Side-chain swaps in a minibinder against a DUF2442 domain-containing protein

The target is a bacterial DUF2442 domain-containing protein.

Target sequence: MNSSAEQVETPRAVSVTSSDDELTVQFSDGRTISVPLSWYPRLEHATSEERRDWELIAHGTGIHWPAVDEDISVDSLLRGLPSNESQASLRRWLAGRER

Starting minibinder sequence: SINVRKLSAEELIEVIDGAIIYAEYKIKNTDKSDVREFWRSVLESLKDYRRRLKDGGEPPSPGELDVIRDTYKLYPAHRRKVLARQ

The predicted pose of the binder on its target:
């Protein structure tokens, strides 16, 4: 086969939506991945407004939510890895929100 | 917002140094291993861009400039949060 090889690019996030139950990410290669919101306790505790306030980082290889200081890498989404935040870390963050 | 495409090499190195500070902060202050690995990868990329600029190598591509800009814009907000805690 002598056709030119299509360049394989690491997919990048292009947009993020959420419901009360799911986080959905659309990727540059046309795929859409939905995961349970409960995989990311900070996002689950966040308001809808806070979850809508996302931004892409590192040229779309990561997603950042400033209001809750949450980062999700595209690699972790593609691998199906939920947050491994410790309960101690989550409790500290929750305590800071109540101020 | 900063336009990294219009910066001189020296100015871009200063922006990269700020981005490195933020990436190092994230690496040290997360207990989530996937987030730490992500920021380590960003940090290694930023160091590569800095070295290329210092050594007269290939300038960062447009996508690489986006990594620099995306990371640097988080640095001023981090600094403000630190100062507000005094």
């Amino acid at each position: 086969m002598n056709s030119s090889a299509e360049q394989v690019e690491t997919p990048r996030a292009v947009s993020v939506t959420s419901s009360d139950d799911e986080l959905t990410v659309q990727f540059s290669d046309g795929r859409t991945i939905s995961v349970p919101l409960s995989w990311y306790p900070r996002l689950e505790h966040a308001t809808s407004e806070e979850r809508r306030d996302w931004e892409l980082i590192a040229h779309g290889t990561g997603i950042h939510w400033p209001a809750v200081d949450e980062d999700i890498s595209v690699d972790s989404l593609l691998r199906g890895l939920p947050s491994n935040e410790s309960q101690a870390s989550l409790r500290r963050w929750l305590a800071g929100r109540e101020r | 917002s900063i336009n990294v495409r219009k910066l001189s090499a020296e100015e871009l190195i200063e922006v990269i140094d700020g981005a490195i500070i933020y990436a190092e902060y994230k690496i040290k202050n997360t207990d989530k291993s996937d987030v730490r690995e992500f920021w380590r990868s960003v940090l290694e990329s930023l160091k590569d861009y800095r070295r290329r600029l210092k050594d007269g190598g290939e300038p960062p591509s447009p996508g690489e400039l986006d990594v620099i800009r995306d990371t640097y814009k988080l640095y001023p907000a981090h600094r403000r949060k630190v100062l507000a805690r005094q």

Every structure here is a prediction, and every statement about binding is inferred from those predictions, with nothing measured.

The first variant swaps Lys26→Tyr in helix 1 of the binder, and it ranks far lower than the starting design, which serves as the baseline. Lys26 forms salt bridges with the target's Asp69 and Asp71, placing its positive amine beside neighbouring carboxylates. Tyrosine is neutral and much less flexible, so the lost charge pairing is a likely cause. The variant cannot be placed on the target with confidence, which leaves the contacts of the new ring unknown. The swap is discarded.

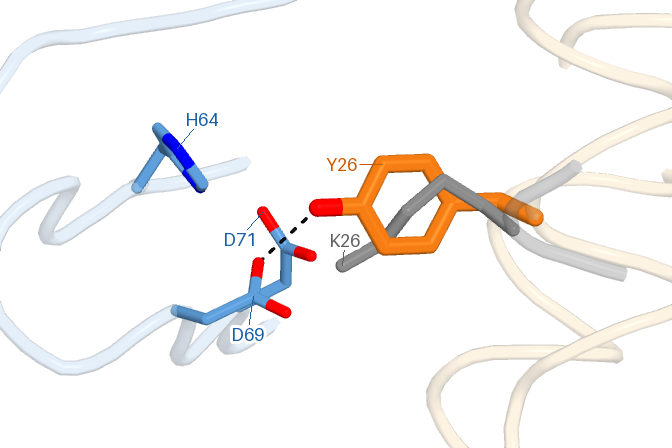
Lys26→Tyr, with the old side chain in gray, the new one in orange, and target residues His64, Asp69 and Asp71 in blue. These views use one predicted model apiece and draw its polar contacts as dashes; some don't hold up in repeat predictions, and the text doesn't count them.

With Asp31→Leu, in the loop between the binder's first and second helices, the modelled interface deteriorates sharply. Asp31 hydrogen bonds to Ser86 in a target loop. A leucine side chain cannot make that bond, and here it only grazes the target's Ser89. The swap appears to give up a useful polar contact without finding a hydrophobic surface in return, so the baseline keeps its aspartate.

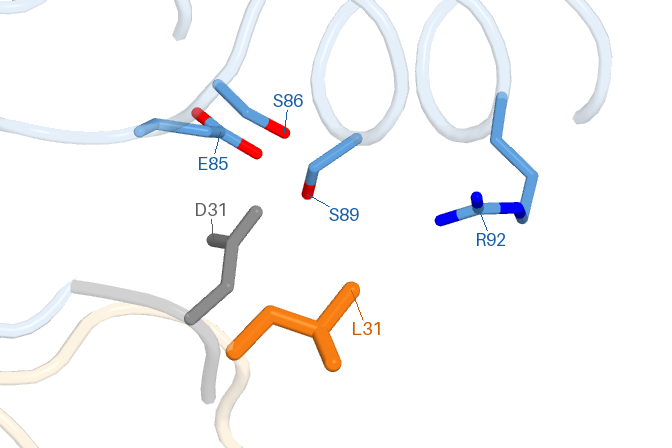
Asp31→Leu beside the target's Glu85, Ser86, Ser89 and Arg92.

Back in helix 1, Lys26→His is predicted to bind much worse than the baseline. No reliable arrangement of the complex emerges. Histidine is sometimes grouped with the basic residues, but it is shorter than lysine and mostly uncharged at neutral pH, which probably makes it a poor partner for the target's Asp69 and Asp71. Lys26 stays.

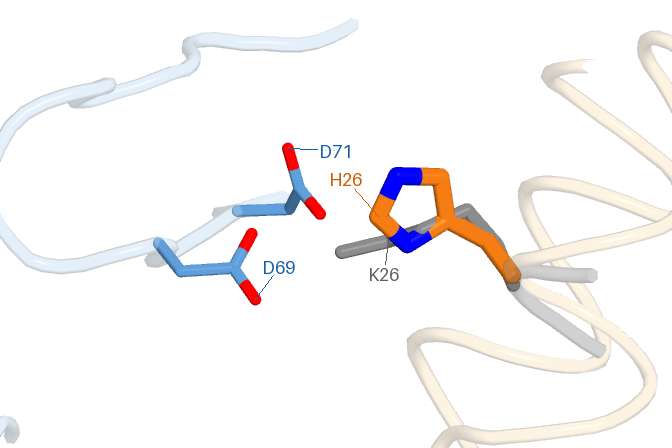
Lys26→His with Asp69 and Asp71 of the target.

Phe38→Thr, in the binder's helix 2, is far inferior by the score. In the baseline, the phenyl ring lies against the target's Ile57, Ala58, Thr61, Gly62 and Ser73. Most of these are small residues, the kind that let a flat ring settle close to the backbone. Threonine is short, branched and partly polar, and presumably cannot cover the same area, although the prediction is too uncertain to show where it sits. The baseline is unchanged.

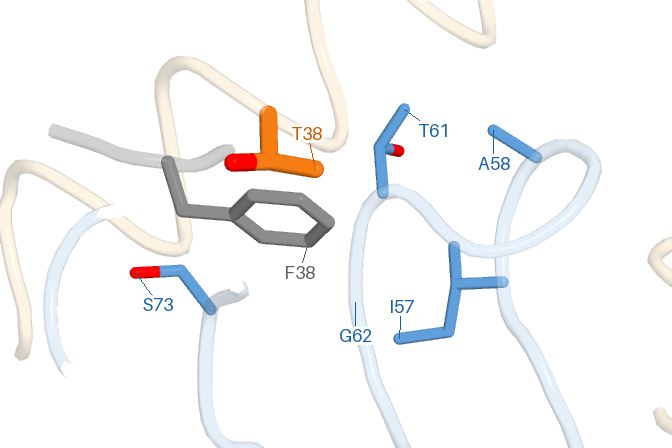
Phe38→Thr among target residues Ile57, Ala58, Thr61, Gly62 and Ser73.

At the same position, Phe38→Ala ranks far below the baseline. Alanine removes the ring without adding a polar group, so it is a cleaner test of what the ring contributes. Once more the binder has no dependable placement. The natural inference is that covering the target patch around Ile57 and Gly62 helps hold the whole complex in position, and phenylalanine is retained.

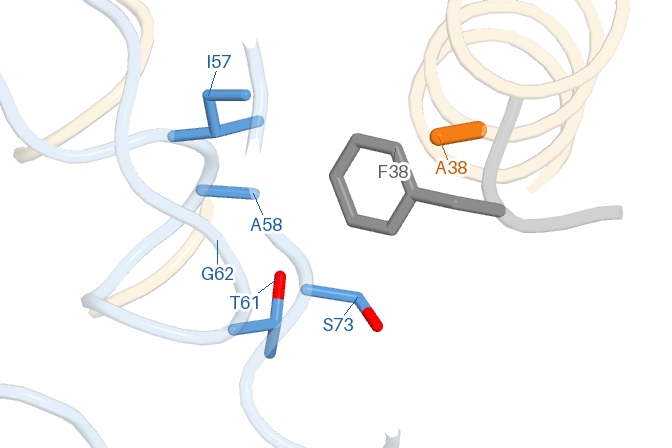
Phe38→Ala, shown with the target's Ile57, Ala58, Thr61, Gly62 and Ser73.

The Phe38→Tyr variant is predicted to bind worse, though the drop is less severe. Its ring still rests on the target's Ile57, Thr61, Gly62 and Ser73, and it adds hydrogen bonds to Thr61 and the backbone of Gly62, but the packing against Ala58 is gone. Elsewhere, binder Asp66 loses its hydrogen bond to target His59, and binder Asp70 loses its bond to the Ala58 backbone. Binder Asp31 also trades its bond to target Ser86 for hydrogen bonding and packing with Ser89 and a salt bridge with Arg92. Making room for the hydroxyl may shift the binder enough to cost more than the new bonds repay. The swap is not kept.

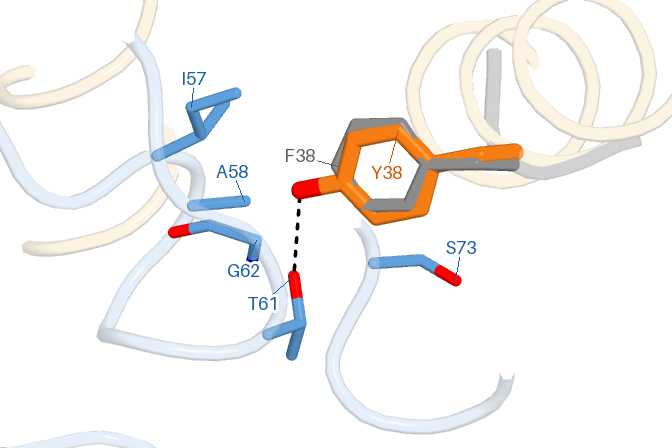
Phe38→Tyr next to Ile57, Ala58, Thr61, Gly62 and Ser73 on the target.

Swapping Lys32→Leu in the binder's loop makes the modelled interface deteriorate. Lys32 has mixed surroundings on the target: it forms a salt bridge with Glu70 and leans on Asn84 and Glu85, but it also lies near the positive charge of Arg42. Leucine removes both the repulsion and the salt bridge, keeping only the packing against Glu85. Binder Asp31 gains a salt bridge to target Arg92 while losing its bond to Ser86, and binder Asp70 lets go of the target's Ala58 backbone. A bulky hydrophobic residue seems a poor fit for this polar spot, and the baseline stands.

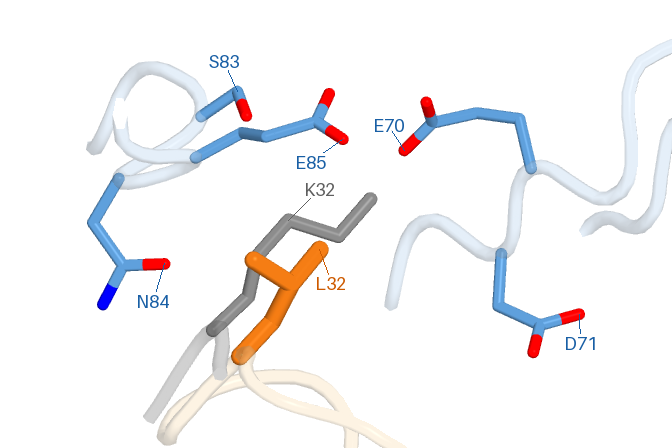
Lys32→Leu with target residues Glu70, Asp71, Ser83, Asn84 and Glu85.

Phe38→His, in helix 2, is inferior by the score, and by a wide margin. The complex is too uncertain for new contacts to be read from it. Histidine is flat and aromatic, but it is smaller and considerably more polar than phenylalanine. Taken with the tyrosine result, this suggests that the target surface around Ile57 and Ala58 prefers a ring that is both full-sized and nonpolar. Phe38 remains.

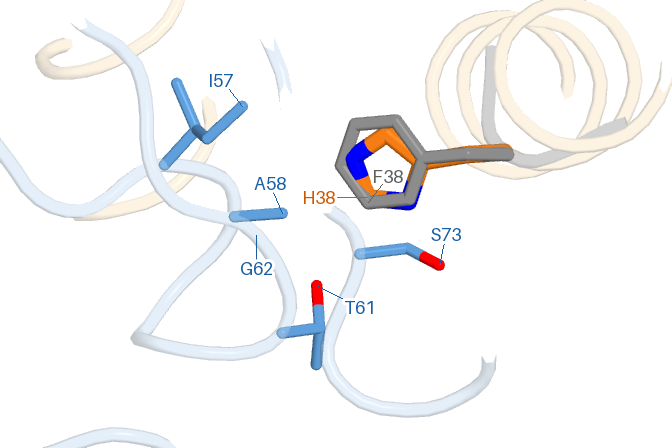
Phe38→His and the target's Ile57, Ala58, Thr61, Gly62 and Ser73.

A variant carrying Lys26→Asn in helix 1 ranks much lower and is set aside. Asparagine can donate hydrogen bonds to a carboxylate, but it has neither the charge nor the length with which lysine engages the target's Asp69 and Asp71. The prediction gives no trustworthy binding geometry, so it remains an inference that polarity alone is insufficient here.

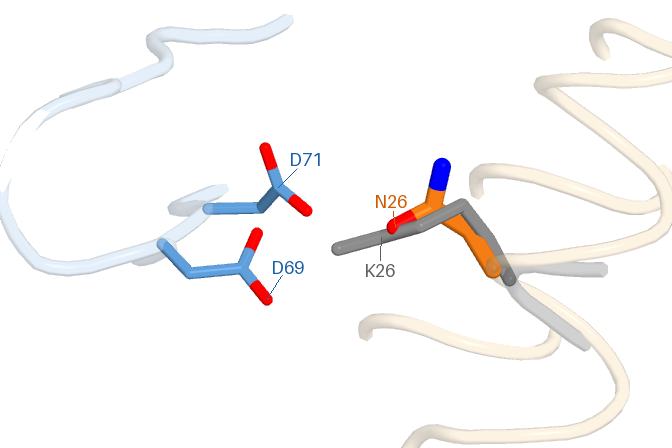
Lys26→Asn alongside the target's Asp69 and Asp71.

In the binder's helix 3, Asp70→Tyr is predicted to bind far worse. Asp70 sits against the target's Ile57 and hydrogen bonds to the backbone of Ala58 and His59. A compact carboxylate is well suited to accepting bonds from the backbone amides of a loop, and those bonds demand fairly exact spacing. Tyrosine probably cannot reproduce them and may crowd the loop, though its position is not predicted with any confidence. The aspartate is kept.

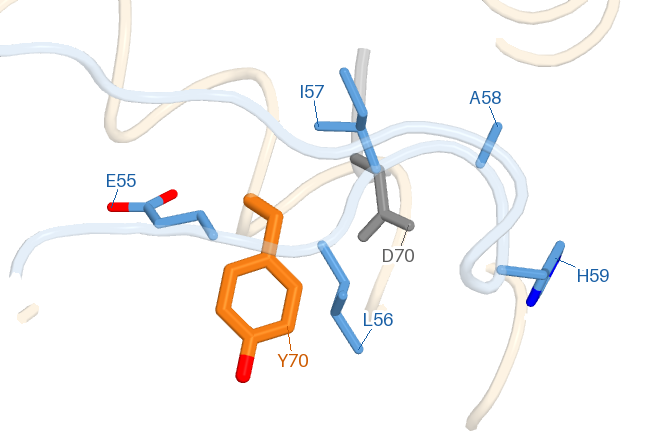
Asp70→Tyr with the target stretch Glu55, Leu56, Ile57, Ala58 and His59.

With Lys26→Ser in helix 1, the modelled interface deteriorates greatly. The salt bridges to target Asp69 and Asp71 disappear, and serine makes no consistent contact with the target. Tyrosine, histidine, asparagine and serine differ widely in size and shape, yet all fare badly. The simplest reading is that this position needs a positive charge on a long side chain, and the baseline holds on to lysine.

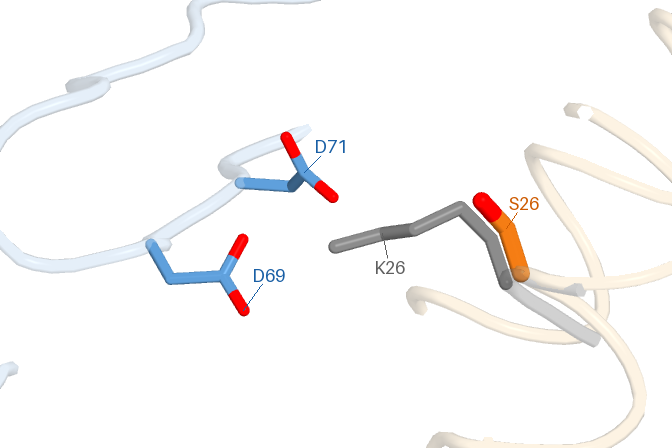
Lys26→Ser, drawn with target residues Asp69 and Asp71.

The loop swap Asp31→Ala ranks lower than the baseline. The hydrogen bond to the target's Ser86 is lost, and alanine only brushes Ser89. Leucine makes the same marginal contact but suffers a larger drop, so the contacts alone do not explain the gap between them. Both results are consistent with a need for a hydrogen bond acceptor at this position, and Asp31 stays in place.

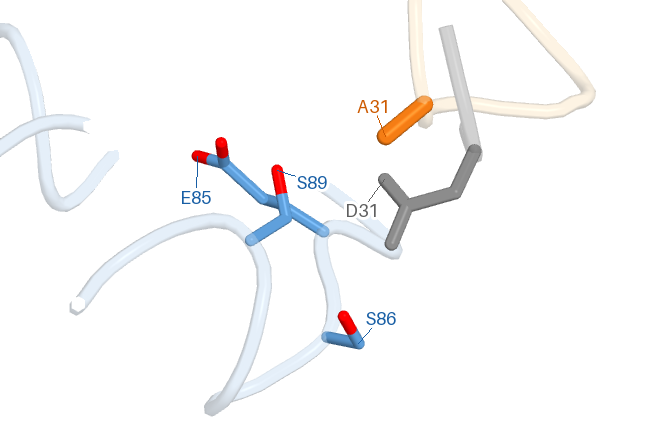
Asp31→Ala near Glu85, Ser86 and Ser89 of the target.

Asp70→Ala, in helix 3, comes out far inferior by the score and is dropped. Alanine makes only glancing contact with the target's Leu56 and Ile57, and the hydrogen bonds to the Ala58 and His59 backbone are gone. Since both a small residue and a large one do badly here, crowding cannot be the whole explanation. The missing carboxylate is the more likely common cause.

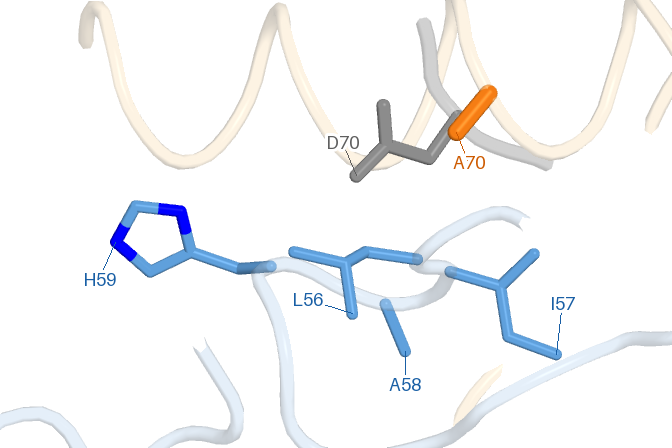
Asp70→Ala beside target residues Leu56, Ile57, Ala58 and His59.

Near the start of the binder's helix 2, Asp34→Ile is predicted to bind better. Asp34 hardly engages the target, just skimming Ser76 and Asn84, whereas isoleucine packs against Leu81 in a target loop. The likely benefit is that a charged group with no real partner gives way to a hydrophobic side chain facing a hydrophobic neighbour. Binder Asp31 also picks up a salt bridge with target Arg92, but that contact appears in lower-ranked variants too, so it is a less convincing explanation. This variant becomes the baseline, and Ile34 is carried forward.

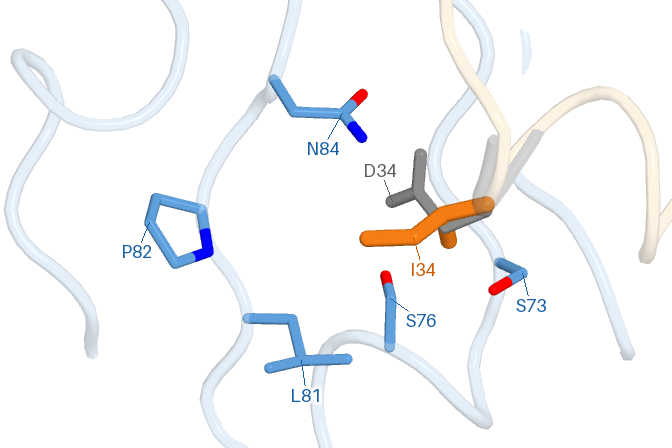
Asp34→Ile with the target's Ser73, Ser76, Leu81, Pro82 and Asn84.

Trp39→Tyr, further along helix 2, ranks lower than the Ile34 baseline. Tryptophan packs against the target's Ile57 and Asp71 and also hydrogen bonds to Asp71. Tyrosine preserves both the bond and the packing with Asp71, but it no longer reaches Ile57. This suggests that the breadth of the indole ring matters, because it spans residues on separate target strands. Trp39 is retained.

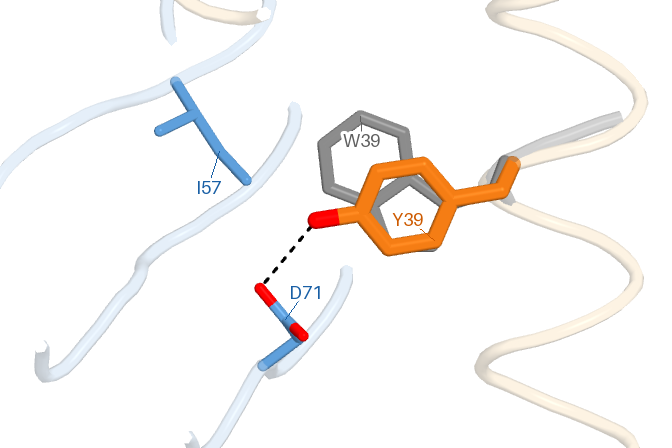
Trp39→Tyr with Ile57 and Asp71 of the target.

When Lys32→Gly is made in the loop of the Ile34 baseline, the modelled interface improves. Lysine's salt bridge with target Glu70 and its packing on Glu85 go away, as does its unfavourable closeness to Arg42, and glycine only lightly touches Asn84 and Glu85. Next door, binder Asp31 gives up its salt bridge with target Arg92 and gains a hydrogen bond to the backbone of Ser86. Relief of charge repulsion is unlikely to be the full story, since leucine also removes the charge and ranks lower, albeit on the earlier baseline. Glycine's small size and backbone freedom may let the loop settle so that Asp31 meets Ser86 more closely. The swap is kept.

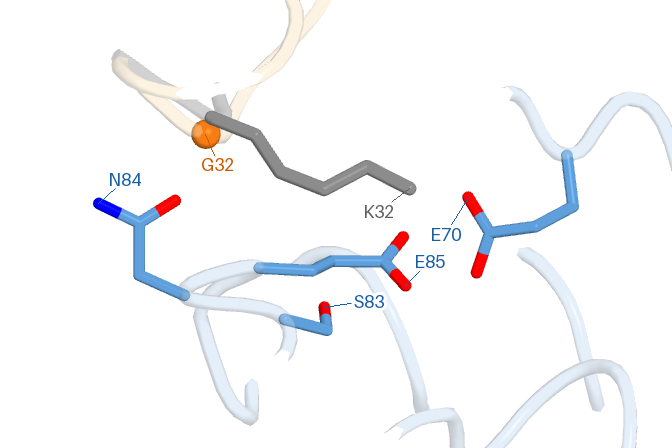
Lys32→Gly alongside target residues Glu70, Ser83, Asn84 and Glu85.

The best design overall combines Asp34→Ile and Lys32→Gly. It ranks far higher than the starting design, and its interface is predicted with confidence.

Final sequence: SINVRKLSAEELIEVIDGAIIYAEYKIKNTDGSIVREFWRSVLESLKDYRRRLKDGGEPPSPGELDVIRDTYKLYPAHRRKVLARQ

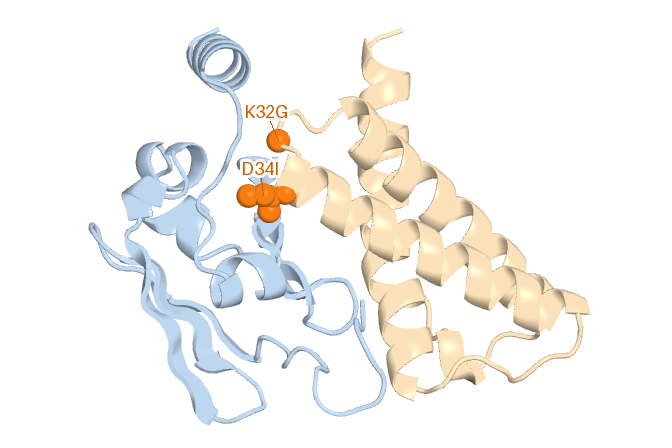
The whole final complex, with the target in pale blue, the binder in pale orange, and the swapped residues Ile34 and Gly32 as orange spheres.

For this target, the predictions favor an aromatic centre on the binder's helix 2. Position 38 does best with phenylalanine, lying across the target's Ile57, Ala58, Thr61, Gly62 and Ser73. Position 39 prefers tryptophan to tyrosine, apparently because it can reach target Ile57 while bonding to Asp71. A hydrophobic side chain such as isoleucine at position 34 extends the packing to target Leu81.

Around that centre, they favor closely matched polar groups: a long, positive Lys26 for the target's Asp69 and Asp71, a short carboxylate at Asp70 for the target backbone at Ala58 and His59, and Asp31 for target Ser86, with a small, flexible glycine beside it at position 32. The final model also has binder Val35 against target Asp71, Asp66 bonded to target His59, Val67 against target Ala58, and Lys73 paired with target Glu55, though no variant tests these positions.

The changes to avoid, by these predictions, are neutral residues at binder position 26, smaller or more polar replacements for Phe38, a smaller ring at 39, loss of the carboxylate at 31 or 70, and leucine in the loop at 31 or 32. Added hydrophobic character is favored where it meets a hydrophobic partner on the target and displaces no established hydrogen bond or salt bridge.